Client: The target is a YdhG-like domain-containing protein: MAKEKSYEGFTEDERAAMKDRATELKKSARSGTSAKKAETEKQALLDTVAAMPDDDRAIAEALHAIVTKNAPDLAPKTWYGMPAWAKDGQVVLFLKPAGKFKMRYAEVGFSETAQLDDGDIWPTVYAVTTINPAIEKQLTALVKRAAG

My starting binder is this nanobody: QVQLVESGGGSVQAGGSLRLSCAASGKTSNIYIFGWFRQAPGKEREGVAALKTRSGTTYYADSVKGRFTVSLDNAKNTVYLQMNSLKPEDTALYYCAADPDYYGGYLAPELYAYWGQGTQVTVSA

The two are predicted to dock like this:
Amino acid sequence: MAKEKSYEGFTEDERAAMKDRATELKKSARSGTSAKKAETEKQALLDTVAAMPDDDRAIAEALHAIVTKNAPDLAPKTWYGMPAWAKDGQVVLFLKPAGKFKMRYAEVGFSETAQLDDGDIWPTVYAVTTINPAIEKQLTALVKRAAG
Amino acid sequence: QVQLVESGGGSVQAGGSLRLSCAASGKTSNIYIFGWFRQAPGKEREGVAALKTRSGTTYYADSVKGRFTVSLDNAKNTVYLQMNSLKPEDTALYYCAADPDYYGGYLAPELYAYWGQGTQVTVSA
Repeated sequence: MAKEKSYEGFTEDERAAMKDRATELKKSARSGTSAKKAETEKQALLDTVAAMPDDDRAIAEALHAIVTKNAPDLAPKTWYGMPAWAKDGQVVLFLKPAGKFKMRYAEVGFSETAQLDDGDIWPTVYAVTTINPAIEKQLTALVKRAAG
Repeated sequence: QVQLVESGGGSVQAGGSLRLSCAASGKTSNIYIFGWFRQAPGKEREGVAALKTRSGTTYYADSVKGRFTVSLDNAKNTVYLQMNSLKPEDTALYYCAADPDYYGGYLAPELYAYWGQGTQVTVSA
């Protein structure tokens, strides 16, 4: 009853993502030590990526490698069922895969905490259809800047 | 790691007012949203009001719009719930909640990571 009202105005895919988040929070509350929690969250990201369709998986794997190399202070986790990378428990960037969300492209999104401010308007979500060295270079620059 | 402590609960007659406080401590710079929830005996916990810390945007349940106001004192890391024109049906245990990277259903209790212990509000006819 109250839960249904809290979810009004969201699509079915968005509601499913919110249910994934509720599960993630329950799992986090049960994990015990900080080190075990971090390893569990990393494994959840890896499992999520491994289950993706080929095109999404290629983008996700490349992005995870880019973040691991260039912004190692960001911790991998899932966030609303998406791969995400967080600093001090706050998501900095995430990947919204095309398959799960029924879109023509994946999205690499940057949260409010990403250090991307540039005047009074700047992009925070990027459509990504493929991965190649040129796109990896662009993502690397964004990740470095976002992480600060 | 955020700790939340509510205060300001009590008994009041219908039509009266109360102000609840929620003091946050720990990694409070990481809080993106505060929420106020309530649970009456025999009922499920329900959302009352929420406030995004950076934009100041507020949300209210239909049942409290126009009567309740949520606000934040950033210097004290304290969120308030001003409750006016109280009714007996507002009687409940009121909880403060917070989340560091909340997205979506702003009054959905299962989407909040941190919770206080609650403060009782009793409104007599």

How does it sit?

Consultant: Mostly through CDR3. With each chain numbered sequentially, not by an antibody scheme, binder Asp101 and Tyr103 lie against target Trp79, while binder residues 107, 108, 110 and 111 meet the target's N-terminal helical region. In CDR1, Asn30 reaches target Asp88 and Gln90; in CDR2, Arg54 forms a salt bridge with target Glu112. Every structure and binding verdict here comes from computation, not experiment.

Client: How does the first round's mutation, p.Asp101Tyr, fare?

Consultant: Asp101 forms a salt bridge with target Arg21, and both rests on and hydrogen-bonds to target Trp79. The mutation ranks worse. No reliable pose emerges, but a bulky, neutral ring probably cannot reproduce the carboxylate's polar interactions.

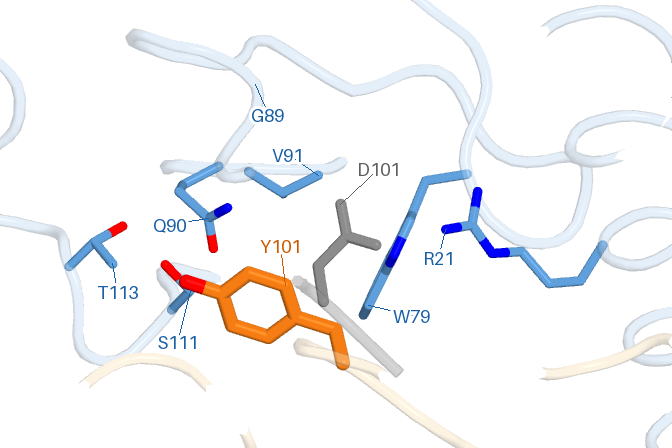
Binder p.Asp101Tyr is shown near target Arg21, Trp79 and Val91, with the old side chain gray, the new one orange and target residues blue. Throughout, dashed lines are the polar contacts of just the one model drawn; the discussion ignores those that don't recur across predictions.

Client: What about p.Leu111Glu?

Consultant: Leu111 lies against the target helix at Met18, Arg21 and Ala22. Glutamate is computed to be unfavorable. Its placement is uncertain; despite the nearby arginine, this surface seems to prefer nonpolar packing to a charge.

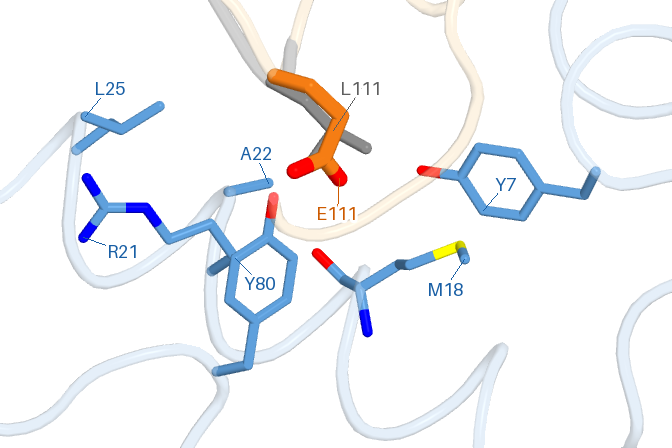
Binder p.Leu111Glu is overlaid on the earlier pose beside target Met18, Arg21 and Ala22.

Client: And p.Asn30His, in CDR1?

Consultant: Asn30 hydrogen-bonds to the backbone of target Asp88 and leans on target Gln90, bonding to it through its own backbone. Histidine ranks about the same, so the starting design remains the incumbent, our running best. It trades the Asp88 bond for another to Gln90. Elsewhere, binder Tyr32 settles against target Glu112, and binder Asp101 loses its backbone bond to target Trp79. These changes may simply cancel.

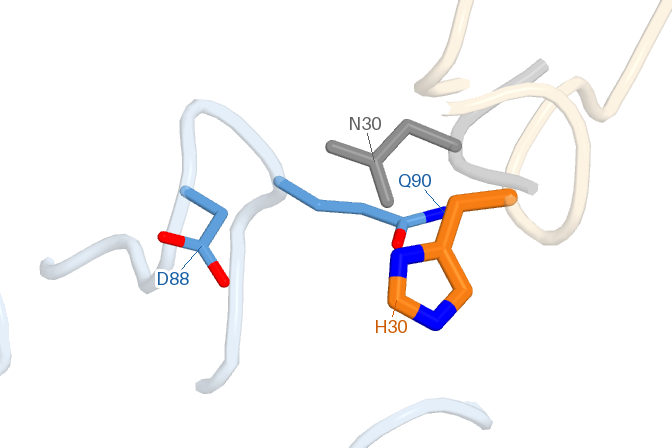
Binder p.Asn30His appears with target Asp88 and Gln90.

Client: What does p.Asp101Met do?

Consultant: It replaces the aspartate that engages target Arg21 and Trp79, and it ranks worse. The binding geometry is unresolved. Since flexible methionine loses as tyrosine does, the missing carboxylate is a likelier cause than ring shape.

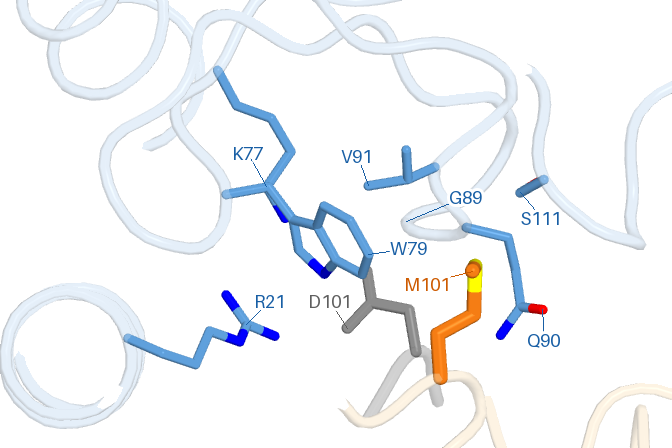
Binder p.Asp101Met is drawn among target Arg21, Lys77 and Trp79.

Client: How about p.Leu111Ala?

Consultant: This trims the leucine touching target Met18, Arg21 and Ala22 to a methyl group. The computed effect is unfavorable. There is no dependable pose, though alanine is plausibly too short to cover that helix face.

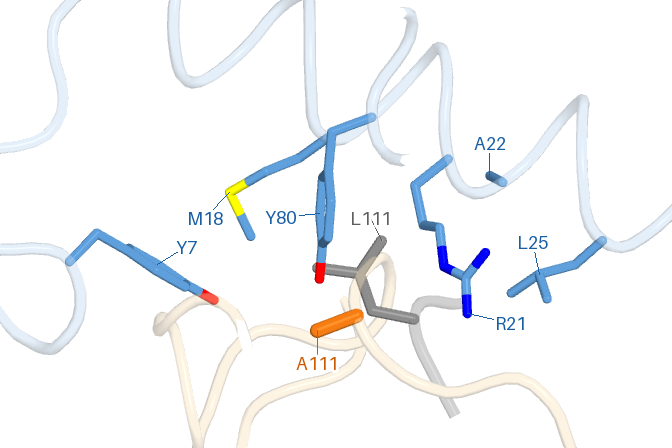
Binder p.Leu111Ala faces target Met18, Arg21 and Ala22.

Client: And p.Asn30Asp?

Consultant: The amide beside target Asp88 and Gln90 becomes a similarly shaped acid. It ranks worse than the incumbent. Its contacts cannot be assigned, but aspartate lacks the amide's hydrogen-bond donor and may be repelled by Asp88.

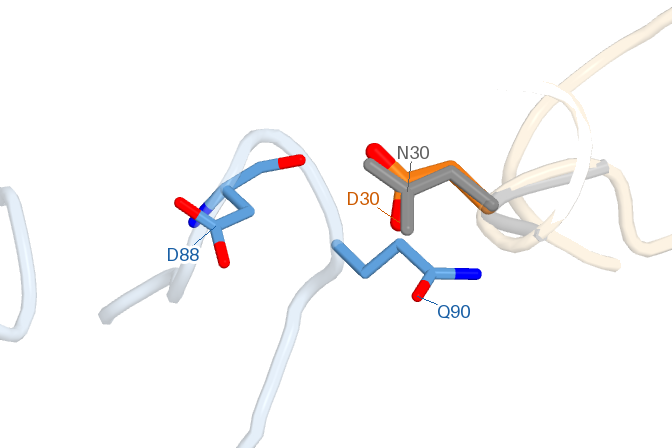
Binder p.Asn30Asp is superimposed on the earlier pose near target Asp88 and Gln90.

Client: What happens with p.Tyr32Ile, p.Tyr102His, p.Ala108Met and p.Glu110Asp together?

Consultant: Tyr32 in CDR1 only grazes target Glu112, as Tyr102 in CDR3 does target Tyr80. Ala108 rests on target Tyr7, while Glu110 hydrogen-bonds to that tyrosine and lies against it and target Ala22. The combination ranks worse. No trustworthy pose results. The shorter aspartate might miss Tyr7, but no single mutation can be blamed.

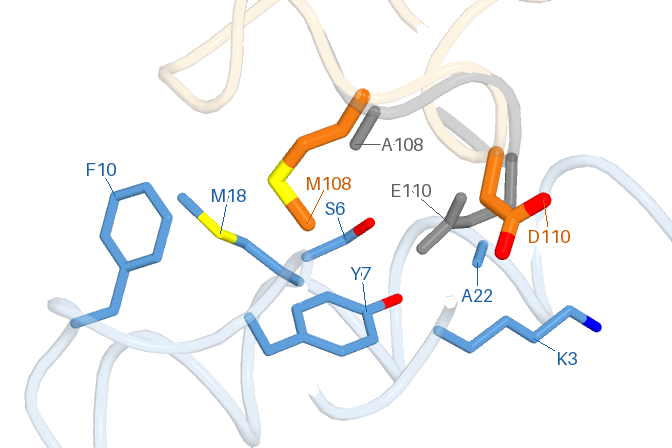
Binder p.Glu110Asp and p.Ala108Met are shown with target Tyr7, Met18 and Ala22.

Client: And p.Tyr102Asp alone?

Consultant: Tyr102 makes only glancing contact with target Tyr80. The mutation is computed to be unfavorable. The new arrangement is uncertain, and so faint a contact does not explain the result; perhaps the ring supports the loop's shape.

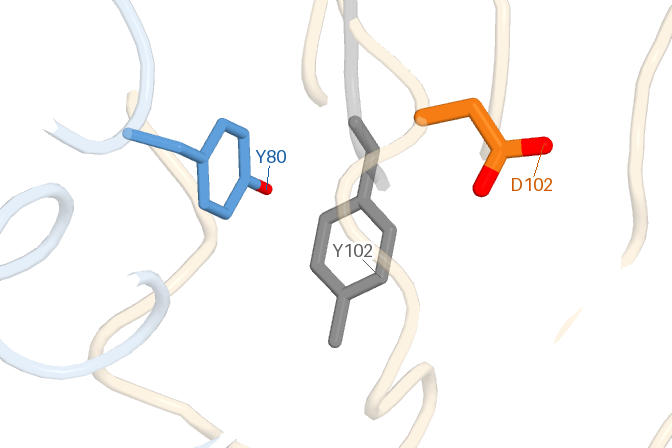
Binder p.Tyr102Asp is laid onto the earlier pose beside target Tyr80.

Client: What about p.Gly104Trp?

Consultant: Gly104, in CDR3, scarcely reaches target Phe10 and Met18. Tryptophan ranks better and enters the incumbent. It spreads across target Phe10, Glu14, Ala17, Met18, Tyr80 and Phe101, and its backbone hydrogen-bonds to Tyr80. Binder Asp101 exchanges a hydrogen bond to target Trp79 for one to the backbone of target Val91, binder Tyr103 gains target Phe94, and binder Arg54 loses its salt bridge. Filling a largely hydrophobic space probably outweighs the losses.

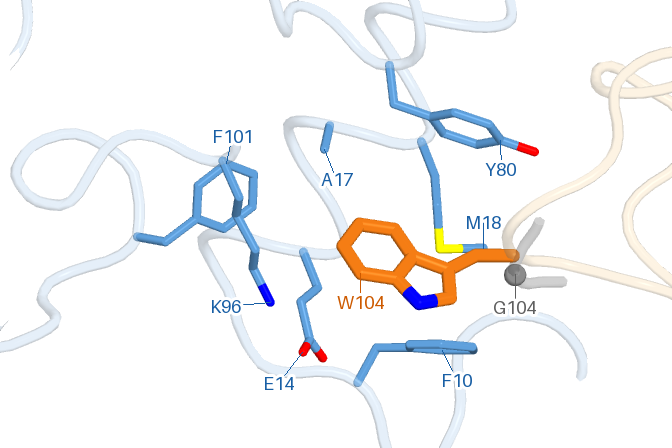
Binder p.Gly104Trp is drawn with target Phe10, Met18, Tyr80 and Phe101.

Client: From there, how does p.Trp104Tyr compare?

Consultant: It replaces the indole spanning that patch, from target Phe10 to Phe101, and ranks worse, so Trp104 stays. Tyrosine keeps the backbone bond and most neighbors but loses target Ala17 and Phe101. Its smaller ring and polar hydroxyl may suit the patch less well.

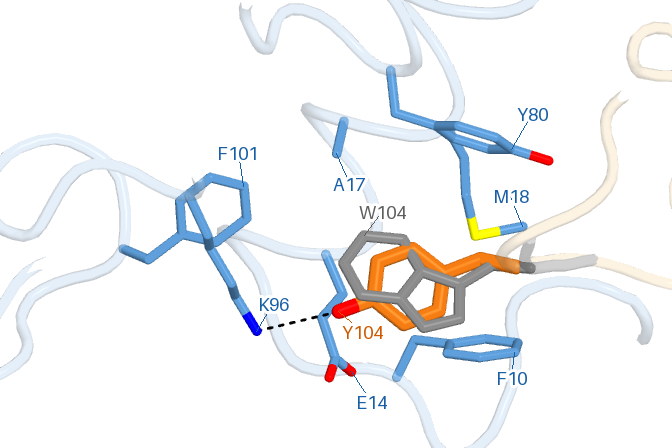
Binder p.Trp104Tyr appears among target Phe10, Ala17, Tyr80 and Phe101.

Client: What of a round combining p.Pro100Leu, p.Trp104Leu, p.Ala108Asn and p.Leu111Val?

Consultant: All are in CDR3. Pro100 bonds through its backbone to target Gln90, Trp104 fills the patch just described, Ala108 touches target Tyr7, and Leu111 meets target Met18, Arg21 and Ala22. The set is computed to be favorable, and all four carry forward.

Leu100 keeps the backbone bond. Leu104 retains target Phe10, Glu14 and Met18 and the bond to Tyr80, so reaching Ala17 and Phe101 appears dispensable. Asn108 covers target Ser6, Tyr7 and Met18, while Val111 holds target Met18 and Arg21. Binder Tyr103 and Glu110 stop packing against target Phe94 and Tyr7, respectively. Broader contact at 108 may help, but no mutation's share is isolated.

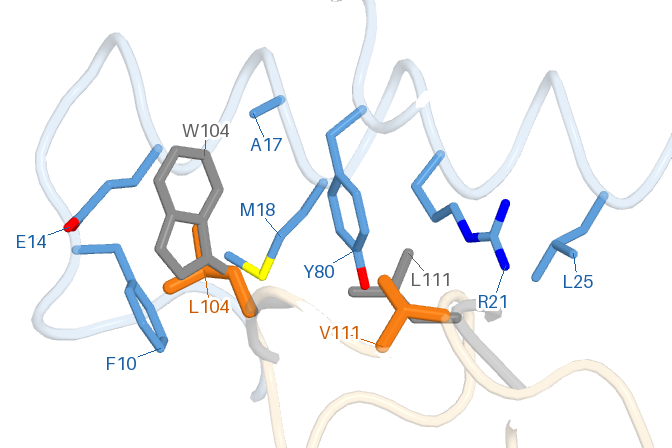
Binder p.Trp104Leu and p.Leu111Val are shown against target Phe10, Met18 and Arg21.

Client: And p.Tyr103Ala, p.Leu104His, p.Gly105Leu and p.Val111Met together?

Consultant: Tyr103 nestles against target Trp79, Tyr80 and Met82, with a backbone bond to Tyr80. Leu104 covers target Phe10, Glu14 and Met18, Gly105 brushes Phe10 and Met18, and Val111 meets Met18 and Arg21. This round ranks far worse. No pose is convincing. Lost aromatic packing, added polarity or crowding could each contribute.

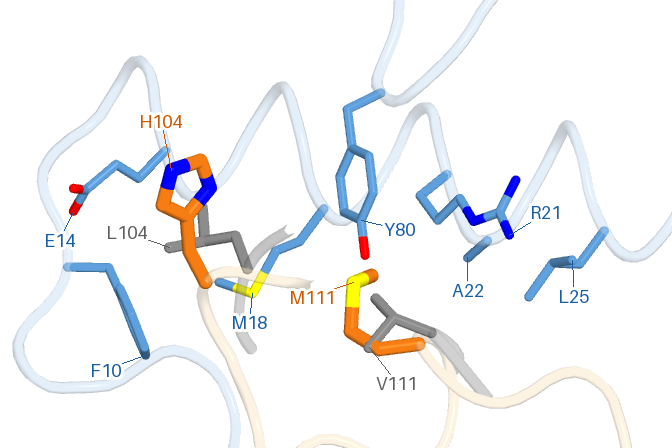
Binder p.Leu104His and p.Val111Met are overlaid on the earlier pose near target Phe10, Met18 and Arg21.

Client: How does p.Pro109Tyr do?

Consultant: Pro109, in CDR3, just skims target Ser6. The ranking is essentially unchanged, and the incumbent keeps proline. Tyrosine only brushes target Lys3 and Ser6, suggesting a peripheral position.

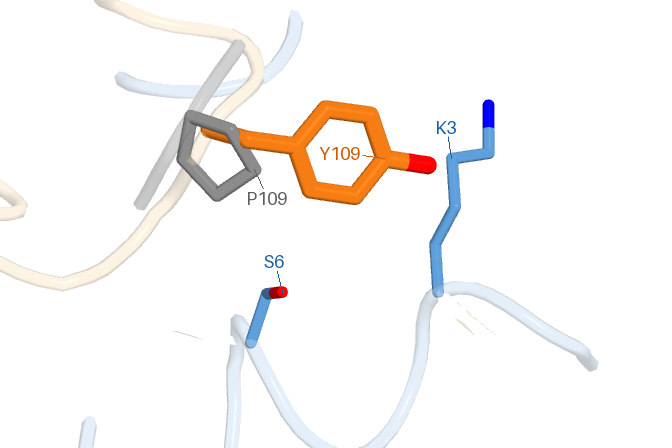
Binder p.Pro109Tyr is drawn beside target Lys3 and Ser6.

Client: And p.Asp101Val?

Consultant: In the incumbent, Asp101 forms a salt bridge with target Lys77 and contacts target Trp79, Gln90 and Val91, hydrogen-bonding to Trp79 and the Val91 backbone. Valine is computed to be strongly unfavorable. It preserves the packing but none of those polar links, and binder Tyr103 loses its backbone bond to target Tyr80. Packing alone seems insufficient here.

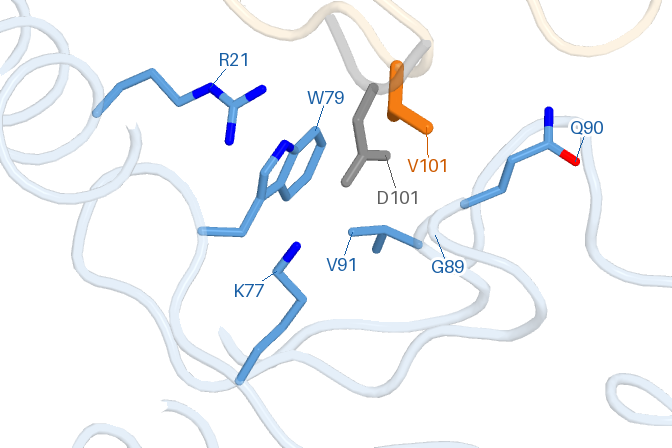
Binder p.Asp101Val appears with target Lys77, Trp79, Gln90 and Val91.

Client: What about p.Tyr32Met?

Consultant: Tyr32 now lies against target Glu112 and hydrogen-bonds to it. Methionine ranks far better and joins the incumbent. It contacts target Glu112 and Thr113, while binder Tyr102 picks up a hydrogen bond to Glu112 and binder Leu100 reaches target Gly89. Binder Asp101 swaps its backbone bond to target Trp79 for a side-chain one, and loses target Lys77 and Gln90. Flexible methionine may let both loops settle better, though the contacts do not fully explain so large a gain.

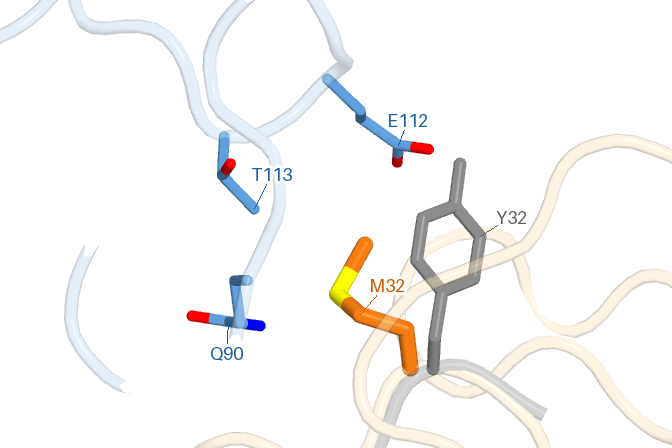
Binder p.Tyr32Met is shown near target Gln90, Glu112 and Thr113.

Client: Which design is best overall?

Consultant: The one carrying p.Tyr32Met, p.Pro100Leu, p.Gly104Leu, p.Ala108Asn and p.Leu111Val. It ranks far better than the start, with a confidently predicted interface. Its sequence is: QVQLVESGGGSVQAGGSLRLSCAASGKTSNIMIFGWFRQAPGKEREGVAALKTRSGTTYYADSVKGRFTVSLDNAKNTVYLQMNSLKPEDTALYYCAADLDYYLGYLNPEVYAYWGQGTQVTVSA

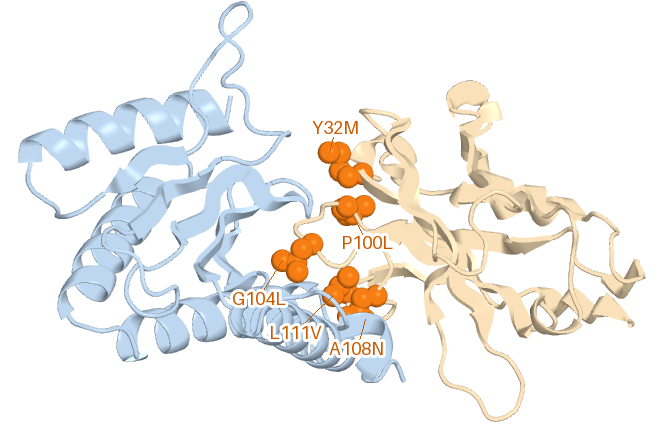
The final complex shows the target in pale blue and the binder in pale orange, with side chains that differ from the start as orange spheres.

Client: So what does this target want from a binder?

Consultant: The predictions favor a CDR3 anchored by Asp101, whose salt bridges come and go but which ends up hydrogen-bonded to target Trp79 and Val91. Beside it, they keep aromatic Tyr103 over target Trp79, Tyr80 and Met82, and favor a hydrophobic residue at 104 against target Phe10 and Met18. Branched, nonpolar leucine or valine suits 111. Binder Asn108 and Glu110 engage target Tyr7, and binder Asp99 pairs with target Arg21, though their separate contributions are unknown. In CDR1, the predictions favor methionine at 32 and a neutral hydrogen-bonding residue at 30. They disfavor hydrophobic replacements at 101, aspartate at 30 or 102, and glutamate or alanine at 111.